The target is UPF0125 protein RNAN_3361, from Gammaproteobacteria: MAEQITVEVAYALPERQSLLTVSVSKSATVQQIIEQSGILQQFADIDLNQQKVGIWSRPVKLTDTVKAGDRIEIYRPLIADPKDLRRRRAEKAKEEGRADKVTGGRPHEVKADSGS

The starting design is an 82-residue minibinder: SDEEFEKLLDKEVAKKLIKKVLKGDKEAIKVLLKFVKEAEDDEVQLFFQQTGLPFAKQQSLLIFFRDSKSVEEAKEKLKKVQ

This is the structural model for those sequences.
Amino acid sequence: MAEQITVEVAYALPERQSLLTVSVSKSATVQQIIEQSGILQQFADIDLNQQKVGIWSRPVKLTDTVKAGDRIEIYRPLIADPKDLRRRRAEKAKEEGRADKVTGGRPHEVKADSGS
Amino acid sequence: SDEEFEKLLDKEVAKKLIKKVLKGDKEAIKVLLKFVKEAEDDEVQLFFQQTGLPFAKQQSLLIFFRDSKSVEEAKEKLKKVQ
Repeated sequence: MAEQITVEVAYALPERQSLLTVSVSKSATVQQIIEQSGILQQFADIDLNQQKVGIWSRPVKLTDTVKAGDRIEIYRPLIADPKDLRRRRAEKAKEEGRADKVTGGRPHEVKADSGS
Repeated sequence: SDEEFEKLLDKEVAKKLIKKVLKGDKEAIKVLLKFVKEAEDDEVQLFFQQTGLPFAKQQSLLIFFRDSKSVEEAKEKLKKVQ
């Protein structure tokens, strides 16, 4: 009987993530482990043909084997456009963070003389 | 706070913070752990992009910090991420 090892499989979306522990043969490939974990049934959006995978931040191939204690990580496909994220974040901070700036520091009461 | 989180989205601040985190600095780990758990997902994504780390490392650290429950757990597990 092939020796069994314990590994983890992880996937995270904005509001949902899963970390599954599986017992597999030490000869199992990354792909076989992902398939055996059940994570593909939990997340229908995973497509191993397009998504990168890694073990503790190190990119790996689906054909690679693993060691006990490894965490196979399935990375999201494209992340959002950085310039669009910065634009939305700046607009949000402008609306929410303005109260804490100079204008927010001039209350009508106790802080008026110290905040002017 | 939102003001505190906004500072972390500055490119130079993000780079400095992540370097301290990867060296095991407990105060830096505490700051990042709070940020990852309390900030919105697009803010967390932007932070890691600003660090300049390889994409795999960005995503691994995001998953890692969302899963960590304490500074000590995070510090111990960070040894694996290298």

The site spans the target's strands and adjoining loops, including W56, S57, E73, Y75 and R76, and a target helix bearing the basic R86, R89 and K92. Binder helix 5 lies against the strands and loops, while binder helices 1 and 4 meet the basic helix. All structures and outcomes here are computed, and none has been tested experimentally.

## Candidate 1: positions 66, 67 and 80

The edits are R to K at position 66, D to G at position 67 and K to R at position 80. Binder R66 hydrogen-bonds to the backbone of target L13 and P14, close to the like-charged target R76. Binder D67 grazes target Q17 and L19, and binder K80 rests on target W56.

The predicted consequence for complex formation is a large gain over the start, making this the incumbent, the design on which further edits are made. K66 keeps the bond to target P14, G67 makes no steady contact, and R80 adds a bond to the backbone of target G69. Less repulsion from target R76 may help, but no edit can be credited alone.

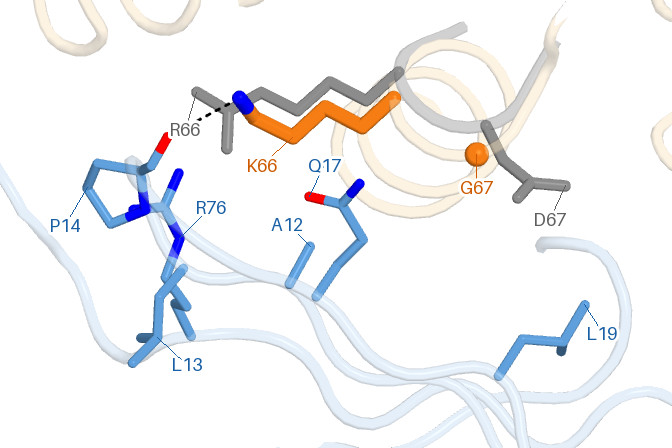
R to K at position 66 and D to G at position 67 are shown near target P14, Q17 and R76, with old side chains gray, new ones orange and target residues blue. Dashes in these pictures mark polar contacts in a single prediction; only those that persist from model to model count as bonds in the text.

## Candidate 2: position 66

K to M at position 66 replaces a lysine bonded to the backbone of target P14. The effect on predicted binding, judged against the incumbent, is about neutral, and K66 stays. Methionine lies against target A12, perhaps trading the hydrogen bond for packing of similar value.

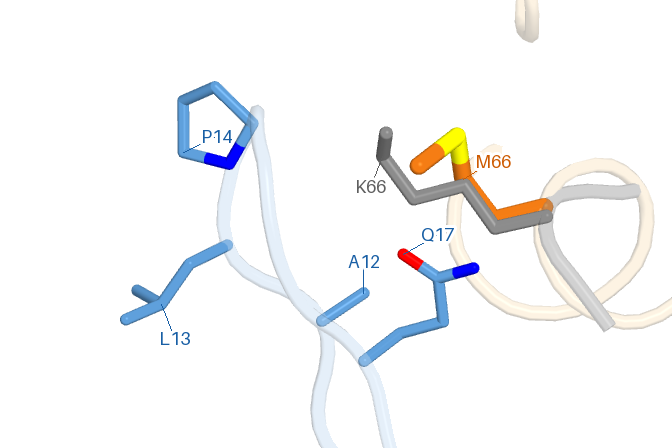
K to M at position 66 is shown with target A12, P14 and Q17.

## Candidate 3: positions 46, 57 and 81

This candidate combines L to W at position 46, K to S at position 57 and V to R at position 81. Binder L46 touches target P82 and L85, binder K57 touches target S57, and binder V81 meets target W56 and S57.

As a variant of the incumbent, it is a far weaker predicted binder and is dropped. The tryptophan and arginine keep the same partners, the serine scarcely reaches the target, and binder Q49 and Q50 lose hydrogen bonds. The responsible edit is not isolated.

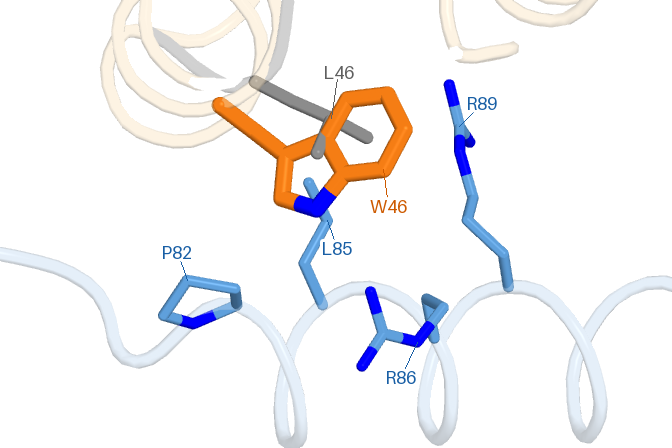
L to W at position 46 is shown with target P82, L85 and R86.

## Candidate 4: position 60

S to Y at position 60 changes a helix 5 serine that hydrogen-bonds to target E73 and the backbone of target S57. All told, the variant is predicted to bind far more weakly, so S60 stays. No reliable complex emerges, plausibly because the ring cannot fit this small polar space.

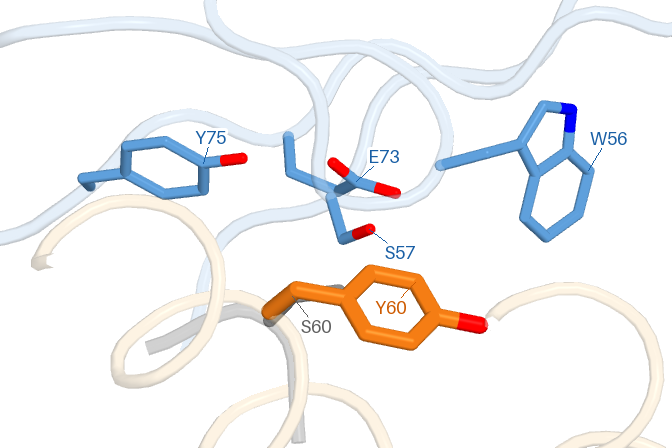
S to Y at position 60 is shown with target S57, E73 and Y75.

## Candidate 5: position 81

V to I at position 81 enlarges a tail residue that touches target W56 and bonds through its backbone to target S57. The result for modelled complex formation is a gain, and the edit joins the incumbent. Isoleucine keeps only the contact with target W56, and may cover that ring better.

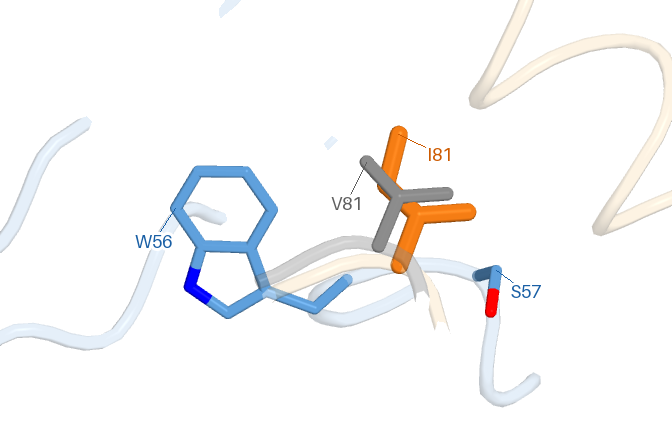
V to I at position 81 is shown with target W56 and S57.

## Candidate 6: position 56

A to M at position 56 lengthens a helix 5 side chain seated against target P59 and Y75. Judged against the incumbent, the effect is a reduction in predicted binding, and A56 stays. Methionine keeps both partners, but binder K66 loses its bond to target P14, suggesting that the bulk shifts the helix.

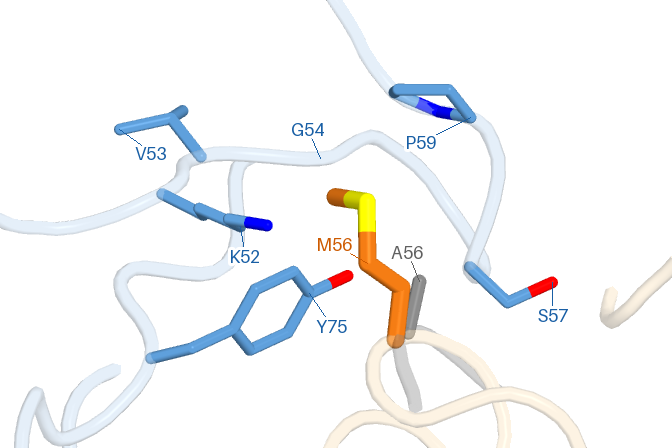
A to M at position 56 is shown with target K52, P59 and Y75.

## Candidate 7: position 56

A to G at position 56 removes the methyl group that meets target P59 and Y75. This variant of the incumbent is a weaker predicted binder and is set aside. Glycine only brushes target S57 and Y75, so lost packing and a floppier helix are both plausible costs.

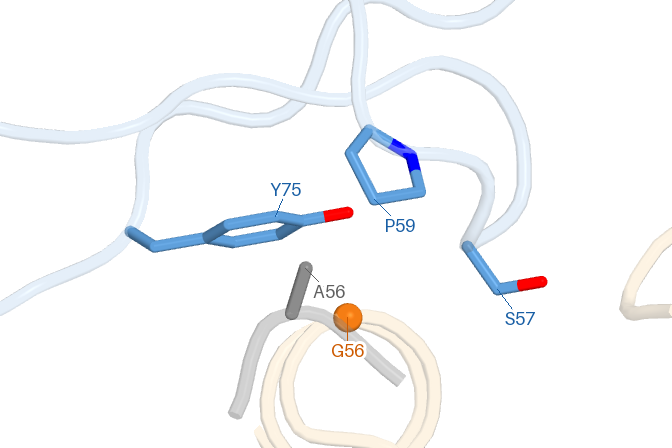
A to G at position 56 is shown with target S57, P59 and Y75.

## Candidate 8: position 64

F to K at position 64 replaces a helix 5 ring in marginal contact with target R71. Overall, the variant is expected to bind far more weakly and is not kept. It cannot be placed on the target with confidence, possibly because target R71 repels the lysine.

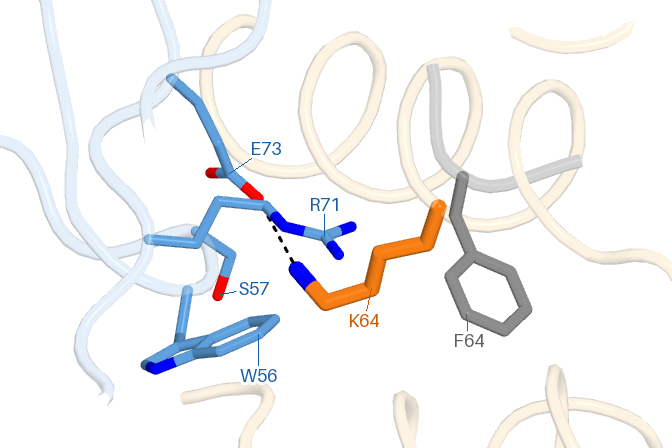
F to K at position 64 is shown with target W56, R71 and E73.

## Candidate 9: position 41

D to L at position 41 changes a helix 4 aspartate that touches target P14 and forms a salt bridge with target R76. The computed consequence is a large loss in complex formation, and D41 stays. Leucine contacts target P14 and L78, which apparently cannot make up for the charge pair.

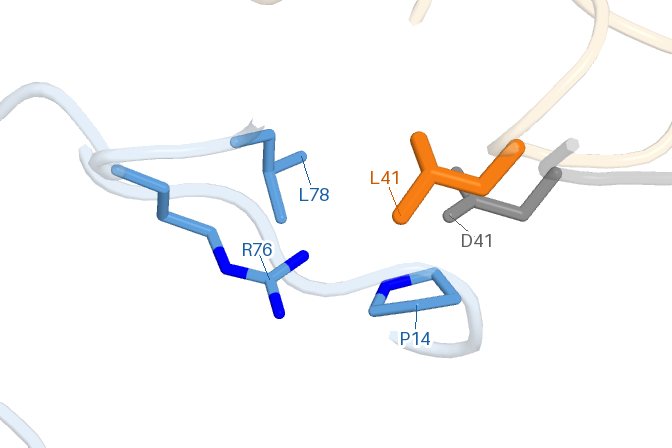
D to L at position 41 is shown with target P14, R76 and L78.

## Candidate 10: position 64

F to T at position 64 puts a small polar side chain where the ring grazes target R71. The effect on predicted binding is an improvement, and this becomes the incumbent. Threonine hydrogen-bonds to target R71, as does the backbone of binder S60. A hydroxyl can accept a bond from arginine, which probably explains its advantage over both phenylalanine and lysine.

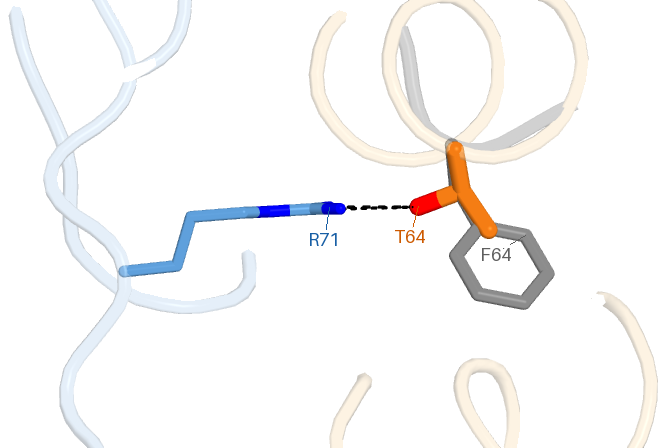
F to T at position 64 is shown with target R71.

## Candidate 11: position 82

Q to N at position 82 shortens the binder's terminal residue, whose backbone bonds to target S57. The variant is predicted to be about as effective a binder as the incumbent, which stays. Asparagine holds no lasting contact, suggesting that the terminal bond contributes little.

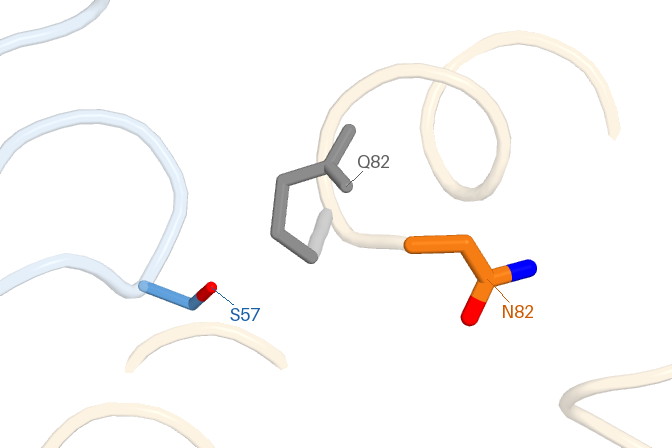
Q to N at position 82 is shown with target S57.

## Candidate 12: position 63

I to G at position 63 removes a helix 5 side chain lying across target E73 and Y75. All told, modelled binding is far weaker, and I63 stays. Glycine barely reaches target A12 and Q17, and binder D41 loses its salt bridge to target R76. The isoleucine likely both fills space and holds the binder in register.

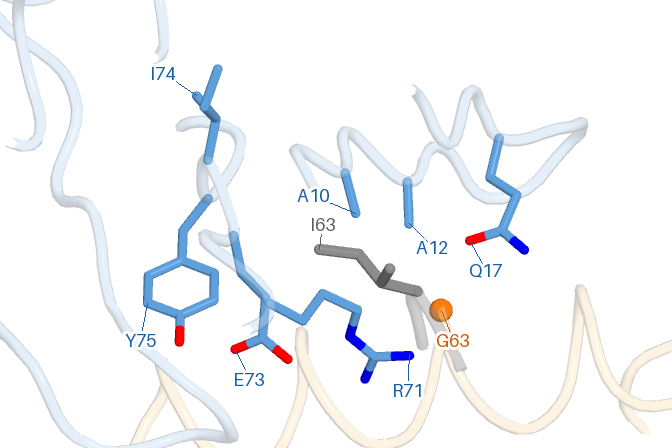
I to G at position 63 is shown with target A12, E73 and Y75.

## Candidate 13: position 80

R to K at position 80 restores the starting residue in helix 6, where arginine rests on target W56 and bonds to the backbone of target G69. This makes little difference to predicted complex formation, and R80 stays. Lysine keeps the packing without the bond, so the bond appears dispensable here.

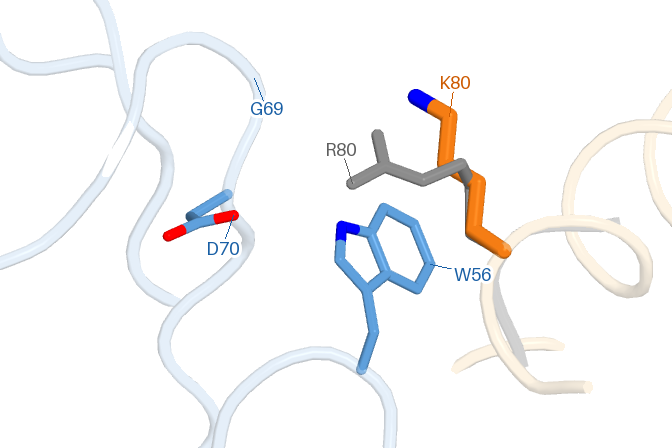
R to K at position 80 is shown with target W56, G69 and D70.

## Candidate 14: positions 55, 56 and 64

The edits are F to I at position 55, A to Y at position 56 and T to I at position 64. Binder F55 touches target K52, Y75 and L78, binder A56 meets target P59 and Y75, and binder T64 bonds to target R71.

Their joint effect is a reduction in predicted binding, so the incumbent stands. I55 has no steady partner, Y56 additionally reaches target K52 and S57, and I64 gives up the hydrogen bond for contact with target W56. Any of these could contribute.

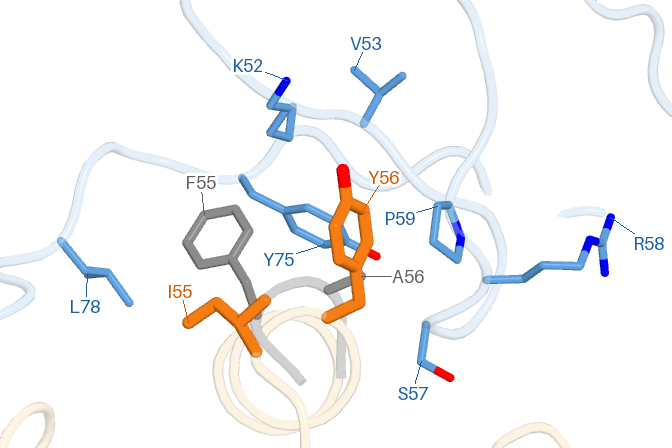
A to Y at position 56 and F to I at position 55 are shown with target K52, P59 and Y75.

## Candidate 15: position 6

E to H at position 6 replaces a helix 1 glutamate salt-bridged to target R89. As a variant of the incumbent, it is a comparable predicted binder and is not adopted. Histidine makes no stable contact, but binder E43 also pairs with that arginine and may suffice.

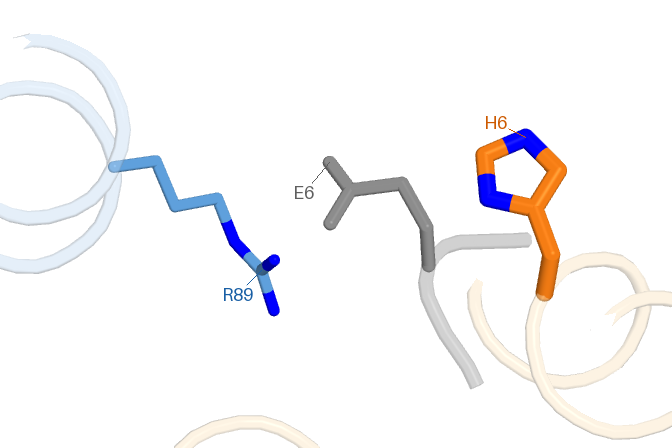
E to H at position 6 is shown with target R89.

## Candidate 16: positions 56, 60 and 66

This candidate carries A to I at position 56, S to K at position 60 and K to D at position 66. Binder A56 sits against target P59 and Y75, binder S60 bonds to target S57, R71 and E73, and binder K66 bonds to target P14 and Q17.

Taken together, the edits make predicted binding far weaker, and none is kept. No dependable binding arrangement is found. Crowding at binder positions 56 and 60 would fit the earlier single edits, though the causes cannot be separated.

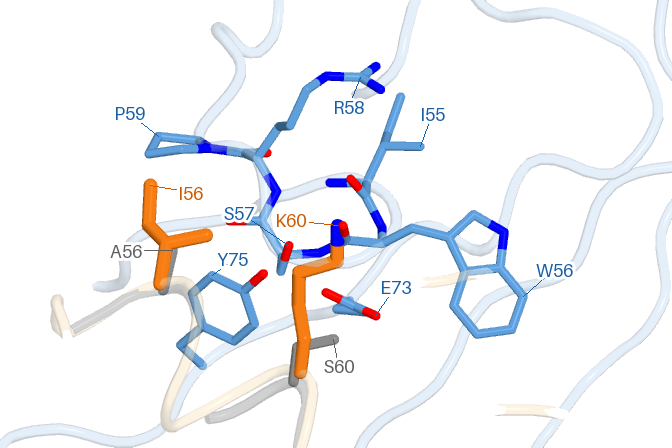
S to K at position 60 and A to I at position 56 are laid onto the incumbent's pose beside target S57, P59, E73 and Y75.

## Candidate 17: position 43

E to F at position 43 changes a helix 4 glutamate that lies along target R89 and pairs with its charge. Computed complex formation is about unchanged, and E43 stays. The ring still lies against that arginine, which may offset the missing salt bridge.

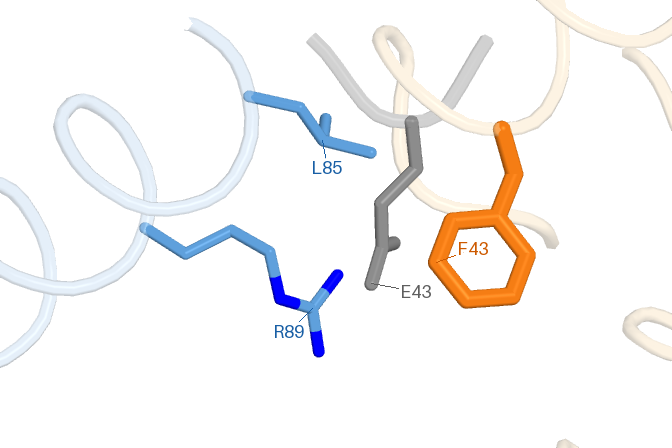
E to F at position 43 is shown with target L85 and R89.

## Candidate 18: position 62

L to Y at position 62 enlarges a helix 5 residue that only skims target R76. Judged against the incumbent, predicted binding improves, and the edit is carried forward. Tyrosine settles against target A12 and R76, probably filling space that leucine leaves open. Binder D42 also gains a salt bridge to target K92, and binder Q45 a bond to the backbone of target I79.

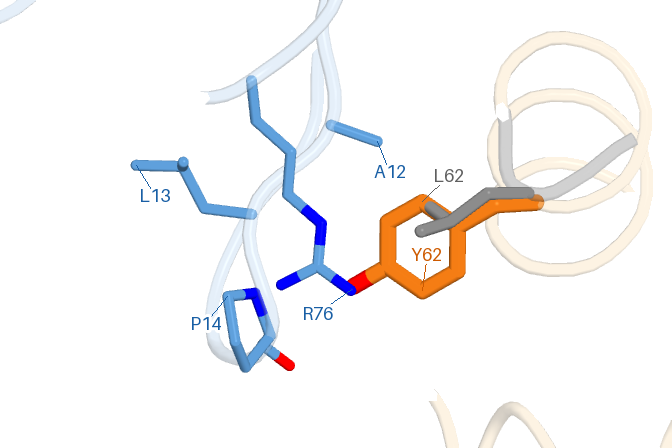
L to Y at position 62 is shown with target A12, P14 and R76.

## Candidate 19: position 49

Q to W at position 49 replaces a helix 4 glutamine bonded to the backbone of target I79 and A80. The variant is expected to be about as effective a binder as the incumbent, so Q49 stays. Tryptophan instead leans on target P82 and R86, apparently an even exchange of hydrogen bonds for packing.

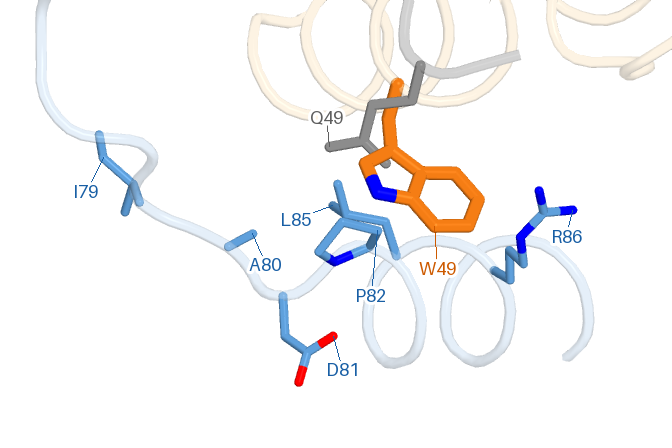
Q to W at position 49 is shown with target I79, A80, P82 and R86.

## The resulting design

The best design overall is candidate 18: SDEEFEKLLDKEVAKKLIKKVLKGDKEAIKVLLKFVKEAEDDEVQLFFQQTGLPFAKQQSLYITFKGSKSVEEAKEKLKRIQ

It differs from the start by Y62, T64, K66, G67, R80 and I81. It is predicted to bind far better, with a confidently modelled interface.

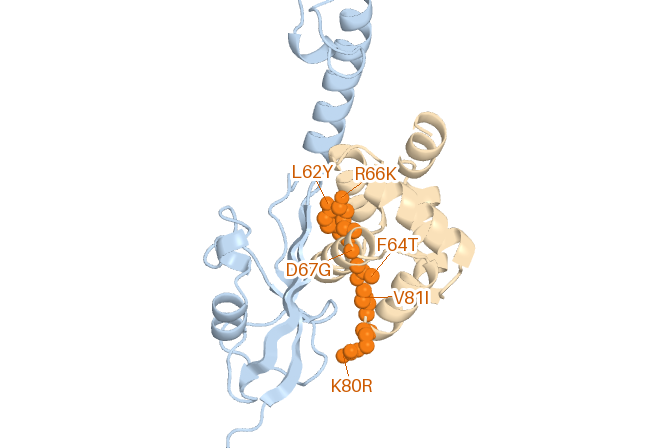
The whole complex is shown with the target pale blue, the binder pale orange and side chains that differ from the start as orange spheres.

The predictions favor a close fit between binder helix 5 and the target's strands and loops. That means alanine at position 56 against target P59 and Y75, serine at 60 bonding to target S57 and E73, and a hydrophobic side chain such as isoleucine at 63. They also favor suitable partners for the nearby arginines: threonine at 64 for target R71, and aspartate at 41 with tyrosine at 62 for target R76. Isoleucine is preferred to valine at 81, although its contact with target W56 does not persist in the final model.

Binder positions 6, 43, 49, 66, 80 and 82 each tolerate the one substitution tried there alone. The predictions argue against added bulk at 56 or 60, glycine at 56 or 63, a positive charge at 64, and exchanging the acid at 41 for a hydrophobic side chain.